User: The target is ribonuclease VapC from Actinomycetes.

Target sequence: MRQEQFLVDASALVRLTRDDTAIEMWGRQLTAGLLAVCPVTELEILYSARSPAHRDELRTLLREAFTGVLVPDRVWERAADVQAAMTDRGTHRSAGPVDLLVAACAELLDLTLLHYDADFDAVAVVTGQRTRWLAEPGSIA

Starting minibinder: MSEEEREKAWEVLEELQEKYGRLNNPIISPDGLQFGNLIIYPKKNGEVEVYEMTEEELRNPQEVYRELKRRDQ

In silico complex, binder last:
């Protein structure tokens, strides 16, 4: 029985690591290996490291808790195409370069994008890709 | 991977995890799954190949996927 698989954006990931309600809601999917994190998001999290030892701790936690992904070769071309399509609609400033890369990675791997950031709604208007809010918007900090 | 190919690859992954325990979390790619030094590659004929990578191949799994895909043509 195949279950839905997710690529977790930084906005959702941060909340999963610190909000007990979010952990309870998604704990089953996490332990089943259904939540993946891409290298772009890993870089975002590791940006906050205070020392080499702290970086190693964060990296280990991410790698032990989440399924990894191999970033598809076409992610750069797809992110640019999406940005162009958003520009045609006048909405391109709604998603920064990192958001575009994470969204393209999820789309090309056919993973649902798990997030807590309305900017991904603007991306999905253009791509039609599956997205999922971690929780009701505004229900958690 | 197609939805069917992904499903077959995950079934093989689960079997390997049961047999060998959890060595590492898997890595999802466009053409298969990686589990430690193994690539789980669903072929067009419906079979799933489990390819064991060398230490050198582990440094560049994309090249291994390209070769597996070429052989599957």
């Amino acid at each position: 029985m195949r279950q839905e698989q997710f690529l977790v954006d930084a906005s959702a990931l941060v909340r999963l690591t610190r909000d007990d309600t979010a952990i309870e809601m998604w704990g089953r999917q996490l332990t089943a290996g259904l939540l993946a994190v891409c290298p772009v998001t890993e870089l975002e999290i590791l940006y906050s490291a205070r020392s080499p030892a702290h970086r190693d701790e964060l990296r280990t936690l991410l790698r032990e808790a989440f399924t990894g992904v191999l970033v598809p070769d076409r992610v750069w071309e797809r992110a640019a195409d999406v940005q162009a399509a958003m520009t045609d609609r006048g909405t391109h400033r709604s998603a920064g370069p990192v958001d575009l890369l994470v969204a393209a990675c999820a789309e090309l791997l056919d993973l649902t994008l798990l997030h807590y950031d309305a900017d991904f709604d603007a991306v999905a208007v253009v791509t039609g890709q599956r997205t999922r809010w971690l929780a009701e918007p505004g229900s958690i900090a | 991977m197609s939805e069917e190919e992904r499903e077959k690859a995950w079934e093989v992954l689960e079997e390997l995890q049961e047999k060998y325990g959890r060595l590492n979390n898997p890595i999802i790619s466009p053409d298969g799954l990686q589990f430690g030094n193994l690539i789980i590659y669903p072929k067009k004929n419906g079979e799933v190949e489990v390819y064991e990578m060398t230490e050198e191949e582990l440094r560049n799994p994309q090249e291994v996927y390209r070769e597996l895909k070429r052989r599957d043509q």

Reply: Every structure and binding outcome here is a prediction, with no measurement behind it.

User: N25G/I27L in the binder would impair recognition of the target. True?

Reply: True, predicted recognition is far worse. In the binder's loop, N25 hydrogen-bonds to the backbone of target R63, E64 and F66, while I27 rests against target G68, V69 and L70. The candidate has no reliable pose. Glycine's flexibility or leucine's different branching could unsettle the loop, but their effects can't be separated.

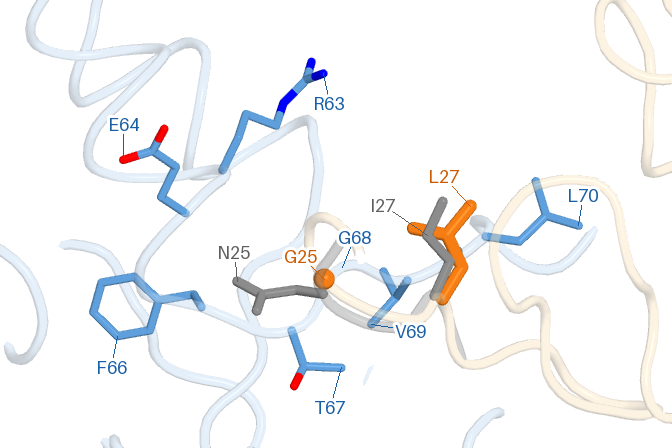
N25G/I27L beside target R63 to L70, with old side chains gray, new ones orange and target residues blue. Each close-up shows one of several predicted models, with close polar atoms joined by dashes; the text goes by what most predictions agree on, which may be fewer bonds.

User: I'm thinking about N25Q. Worth it?

Reply: Not for binding; no change is expected, so N25 stays. Glutamine still lies against target F66 and bonds to the E64 backbone, but loses the hydrogen bonds to R63 and F66. Apparently the longer amide fits without reproducing every bond.

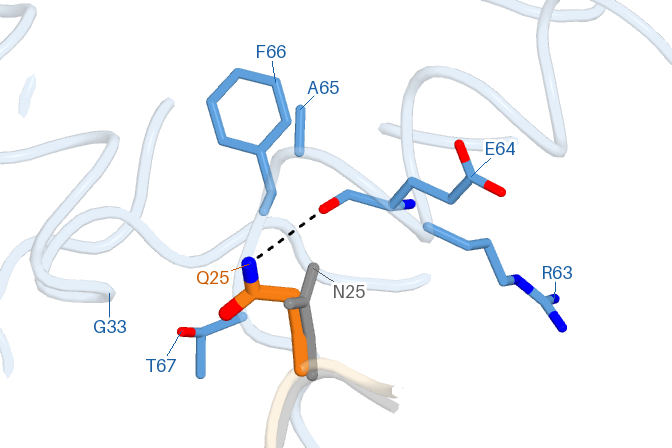
N25Q beside target R63, E64 and F66.

User: Can P26H/I28E be regarded as beneficial?

Reply: No, it is predicted to be highly detrimental. Binder P26 and I28 pair backbone to backbone with target G68, and I28 also with L70, while the I28 side chain nestles against target T67 and L111. No dependable pose remains. Putting a charge in that largely nonpolar spot may be costly, as may losing proline's rigidity.

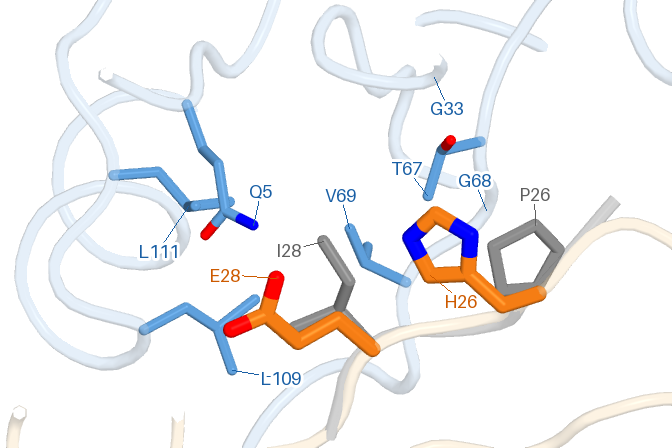
P26H/I28E overlaid on the working design's pose, near target T67, G68 and L111.

User: With I28Y/P30W, would the binder hold on more firmly?

Reply: No, far less firmly, by prediction. Binder P30 normally sits against target P72 and L109, near where I28 meets target L111. Two large aromatic rings may overcrowd this surface, though the candidate's placement is too uncertain to show it.

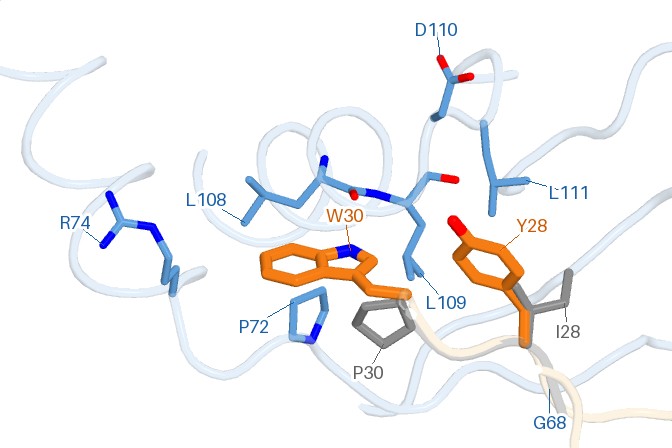
I28Y/P30W overlaid on the working design's pose, near target P72, L109 and L111.

User: Suppose someone swaps in I28V/Y65A. Is that an upgrade?

Reply: No, a large predicted downgrade, with no trustworthy pose. Valine shortens the side chain facing target T67 and L111, and alanine removes the ring that the binder's third helix lays against target L70. Both reduce nonpolar surface, but this candidate can't apportion the blame.

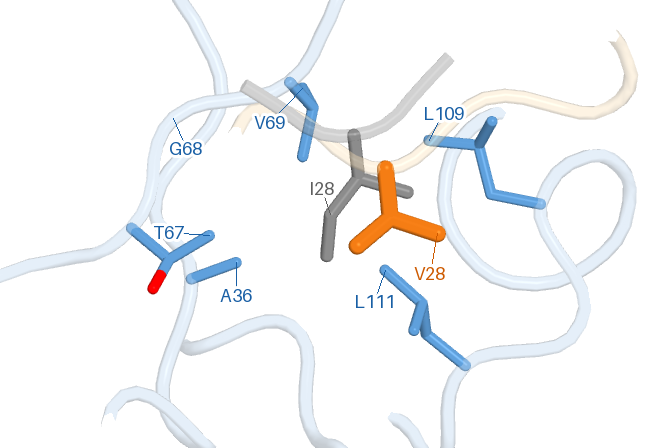
I28V overlaid on the working design's pose, near target T67 and L111.

User: Is it correct that I27F/R66L outperforms the working design?

Reply: Incorrect; it is predicted to underperform badly. Phenylalanine puts a ring where binder I27 fits against target G68 to L70, and leucine cannot keep binder R66's salt bridge to target D73. Without a credible pose, the cause stays open.

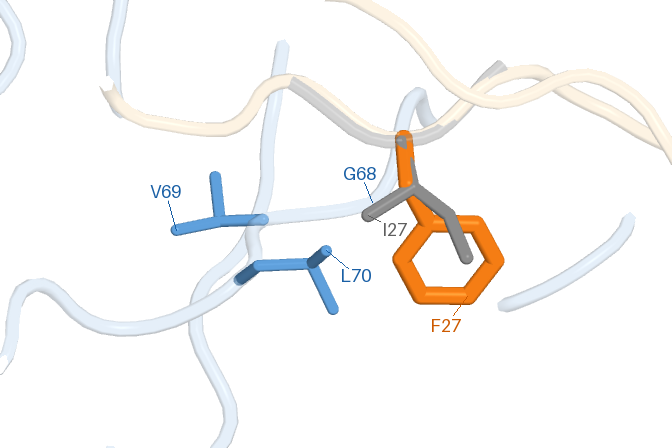
I27F beside target G68, V69 and L70.

User: I27Y alone would impair recognition. True?

Reply: True, and severely in the prediction. Tyrosine keeps isoleucine's contacts with target G68 and V69 but loses L70. This suggests that a compact aliphatic side chain suits this stretch better than a long, flat ring.

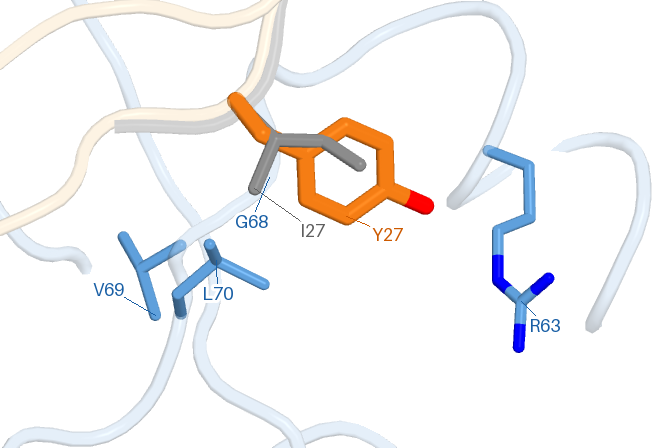
I27Y beside target R63, G68, V69 and L70.

User: How about N24P? Worth it?

Reply: Probably, yes. A gain in binding is predicted, and N24P enters the working design. Neither asparagine nor proline makes steady contact with the target here. Elsewhere, binder R22 gains a hydrogen bond to the target T31 backbone, while binder Q62 loses its bond to target V71. The contacts don't clearly explain the gain; proline may stiffen the loop in a shape suited to binding.

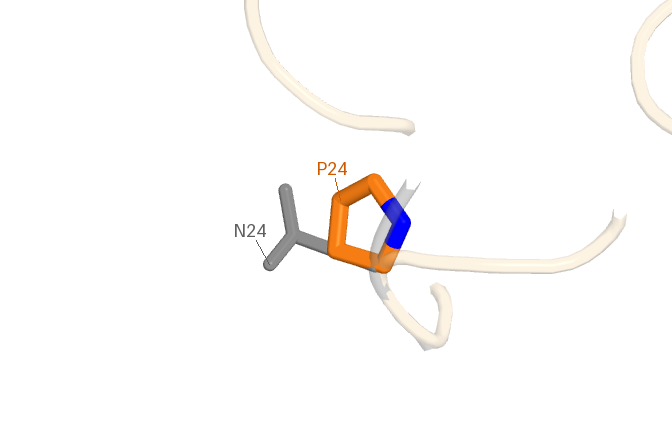
N24P, with no target residue near enough to be drawn.

User: Can R6I/I28V be considered beneficial for engaging the target?

Reply: No, it is computed to be very harmful, leaving no reliable pose. R6, in the binder's first helix, hydrogen-bonds to target Q5 and the L109 backbone, which isoleucine's side chain cannot do. Valine also trims the side chain facing target T67 and L111, so the loss belongs to the pair.

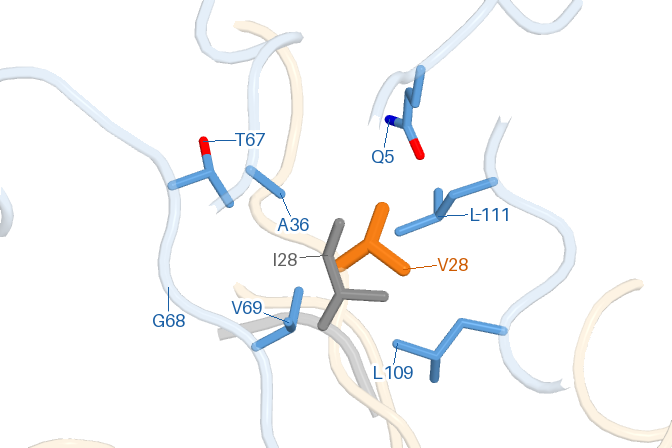
I28V near target Q5, T67, L109 and L111.

User: Would the binder grip more firmly with P30E/Q62K?

Reply: Yes, a firmer hold is predicted, and both join N24P in the working design. Binder E30 keeps proline's contact with target P72 but gives up L109. In the third helix, K62 lies against target L70 as glutamine does, and adds a hydrogen bond to the V71 backbone and a salt bridge to D73. That charge pairing is a plausible contributor, though neither mutation is isolated.

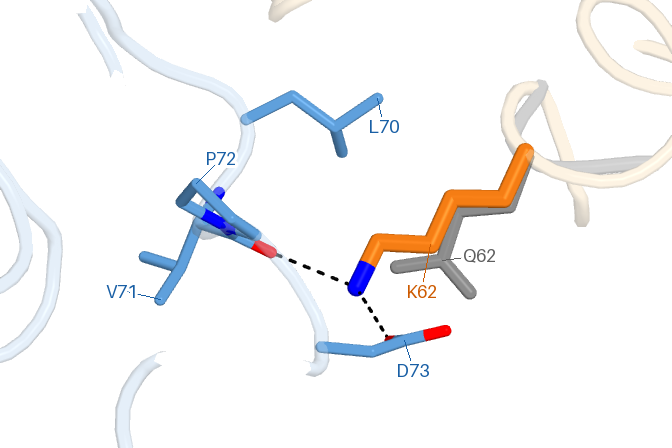
Q62K beside target L70, V71, P72 and D73.

User: Suppose I28S goes in. An upgrade?

Reply: No, a steep predicted downgrade. Serine preserves the backbone bonds to target G68 and L70 but loses the packing against T67 and L111, and binder R6 loses its bond to target Q5. A small polar group probably suits this greasy site poorly, even with the backbone paired.

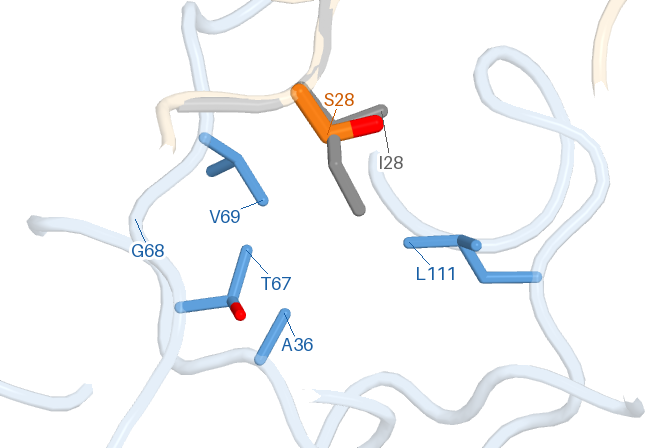
I28S near target T67, G68 and L111.

User: Is it correct to say that I28Y outperforms the working design?

Reply: Incorrect; its predicted binding is far weaker. With tyrosine as the only mutation, no convincing pose emerges. The space that isoleucine fills beside target T67 and L111 is likely too small for the ring, which could disrupt the adjoining backbone bonds.

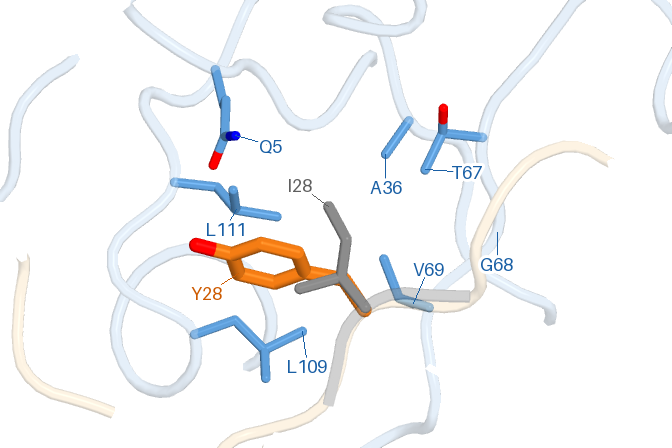
I28Y overlaid on the working design's pose, near target T67, G68 and L111.

User: E30D would impair recognition. True?

Reply: True, predicted recognition declines. Glutamate rests against target P72, whereas aspartate only grazes P72 and L109. The charge is unchanged, so the likely cost is the missing methylene, which leaves less carbon surface to meet the target's proline ring.

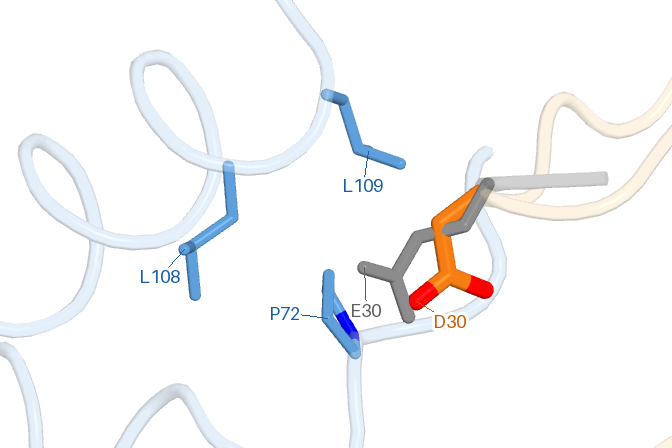
E30D near target P72, L108 and L109.

User: I'm considering P26Y/S29I. Worth it?

Reply: Probably not; binding is predicted to fall sharply. Binder P26 pairs with the target G68 backbone, and S29 sits against target L70. The candidate cannot be placed with confidence. Added bulk at either site, or the loss of proline's constraint, may keep the loop from lying flush.

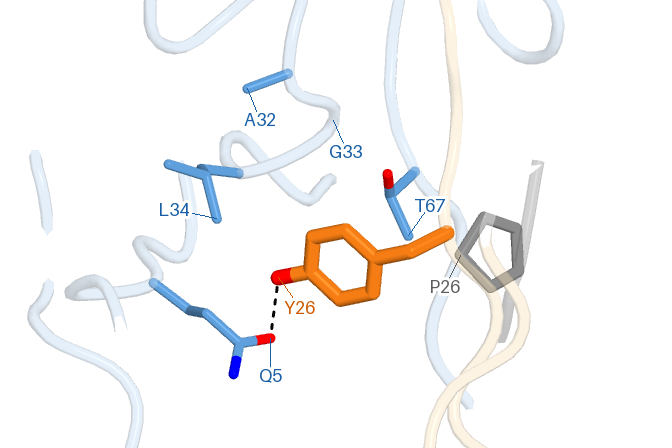
P26Y near target Q5, G33 and T67.

User: Can L23F/R66L be regarded as beneficial?

Reply: No, it is predicted to be inconsequential and isn't kept. Binder L23 only brushes target E64, and phenylalanine makes fuller contact there, while L66 forfeits the salt bridge to target D73. The effects may cancel, or both may be small, since binder K62 also pairs with that aspartate.

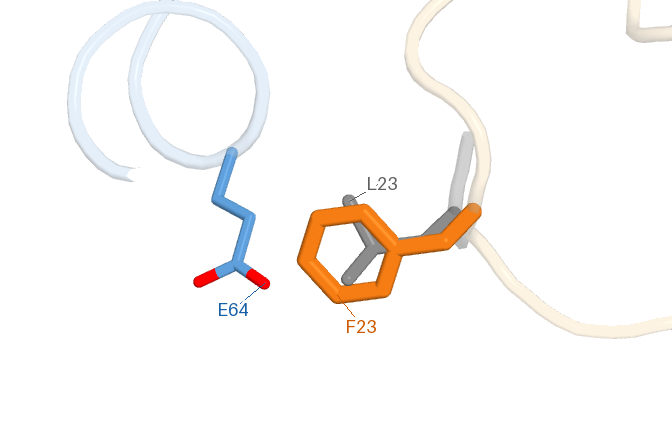
L23F beside target E64.

User: Would E3M/I28V give the binder a firmer hold?

Reply: No, the modelled hold is about as firm as before, so the working design stands. Binder position 3 makes no lasting target contact either way. V28 keeps the backbone bonds to target G68 and L70 but loses the packing against T67 and L111. Binder R6 gains a bond to the target D110 backbone, and binder R66 loses its salt bridge. Valine may be tolerated here, unlike serine, because it remains nonpolar and branched.

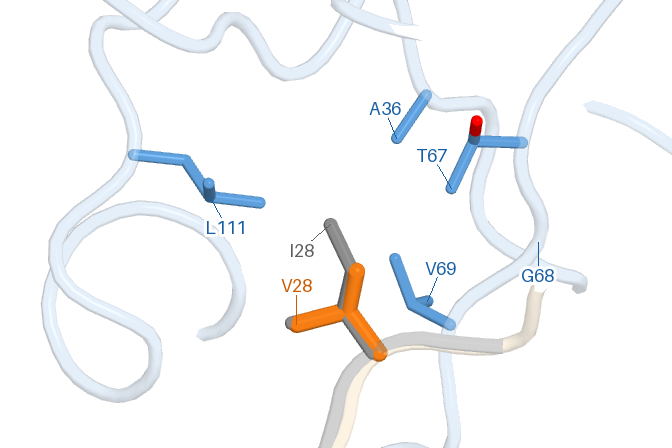
I28V near target T67, G68 and L111.

User: Suppose someone swaps in E7D. Would that be an upgrade?

Reply: No, the prediction is more of a wash, and E7 stays. This first-helix position trades a hydrogen bond to the target M1 backbone for packing and a salt bridge with target R2. Binder R22 also loses its bond to target T31, so gains and losses may balance.

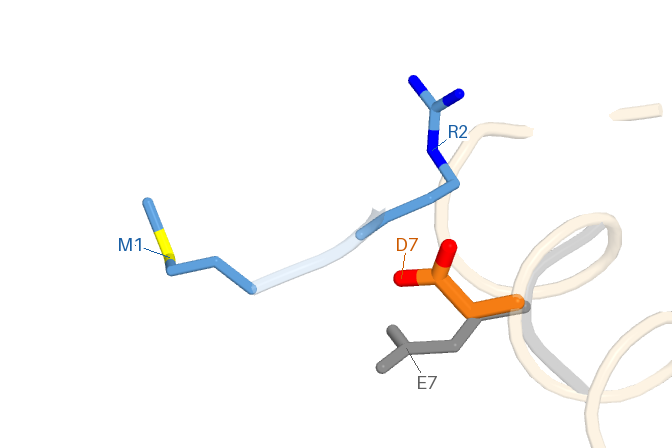
E7D beside target M1 and R2.

User: Is it correct that R22L/N25S outperforms the working design?

Reply: Incorrect; it is expected to bind far worse, and its pose is uncertain. Leucine cannot make binder R22's side-chain hydrogen bonds, putting the link to target T31 at risk. Serine may be too short to reach the backbone of target R63, E64 and F66. Both ends of this loop segment could loosen together.

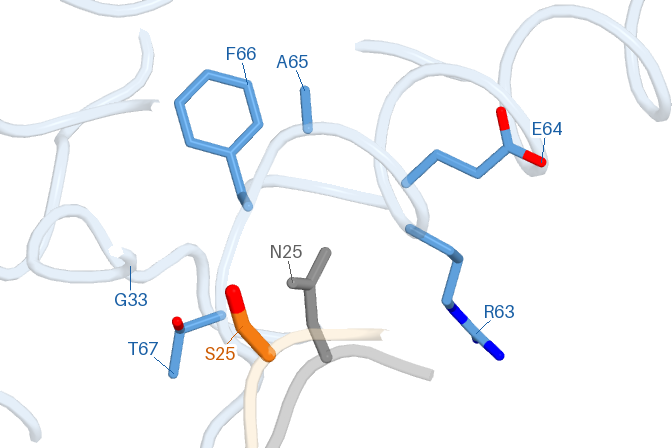
N25S overlaid on the working design's pose, near target R63, E64 and F66.

User: Which design is best overall?

Reply: The one carrying N24P/P30E/Q62K. It is predicted to bind far better than the start, with a confidently modelled interface.

Final sequence: MSEEEREKAWEVLEELQEKYGRLPNPIISEDGLQFGNLIIYPKKNGEVEVYEMTEEELRNPKEVYRELKRRDQ

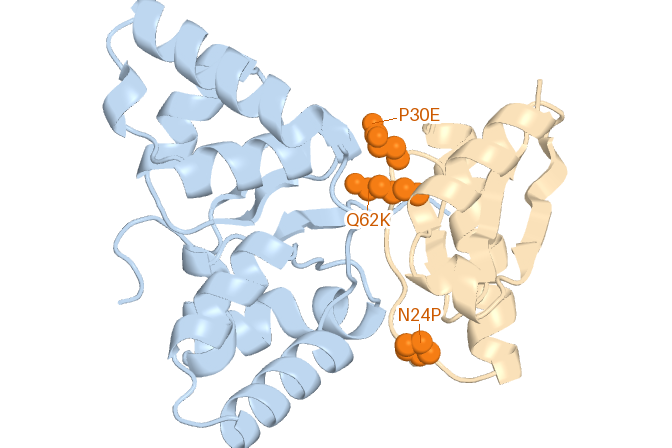
The whole final complex, with the target pale blue, the binder pale orange and the N24P/P30E/Q62K side chains as orange spheres.

User: What does this target want from a binder?

Reply: The predictions favor a loop whose backbone, at P26 and I28, pairs with target G68 and L70. Binder positions 27 and 28 do best with compact, branched, nonpolar side chains: isoleucine at both, with valine tolerated at 28 in one setting. Around them, the predictions favor proline at 24, an amide at 25 and glutamate over aspartate at 30.

On the flanks, the favored design sets K62 and Y65 against target L70, offers positive charge to target D73, and keeps hydrogen bonds from binder R6 and R22, although those four positions change only in paired mutations. Binder positions 3, 7, 23 and 66 appear more forgiving.

The clearest things to avoid are tyrosine at 27 or 28 and serine at 28. Charge at 28, added bulk at 26 or 29, tryptophan at 30 and very small residues at 25 are also suspect, on the weaker evidence of pairs.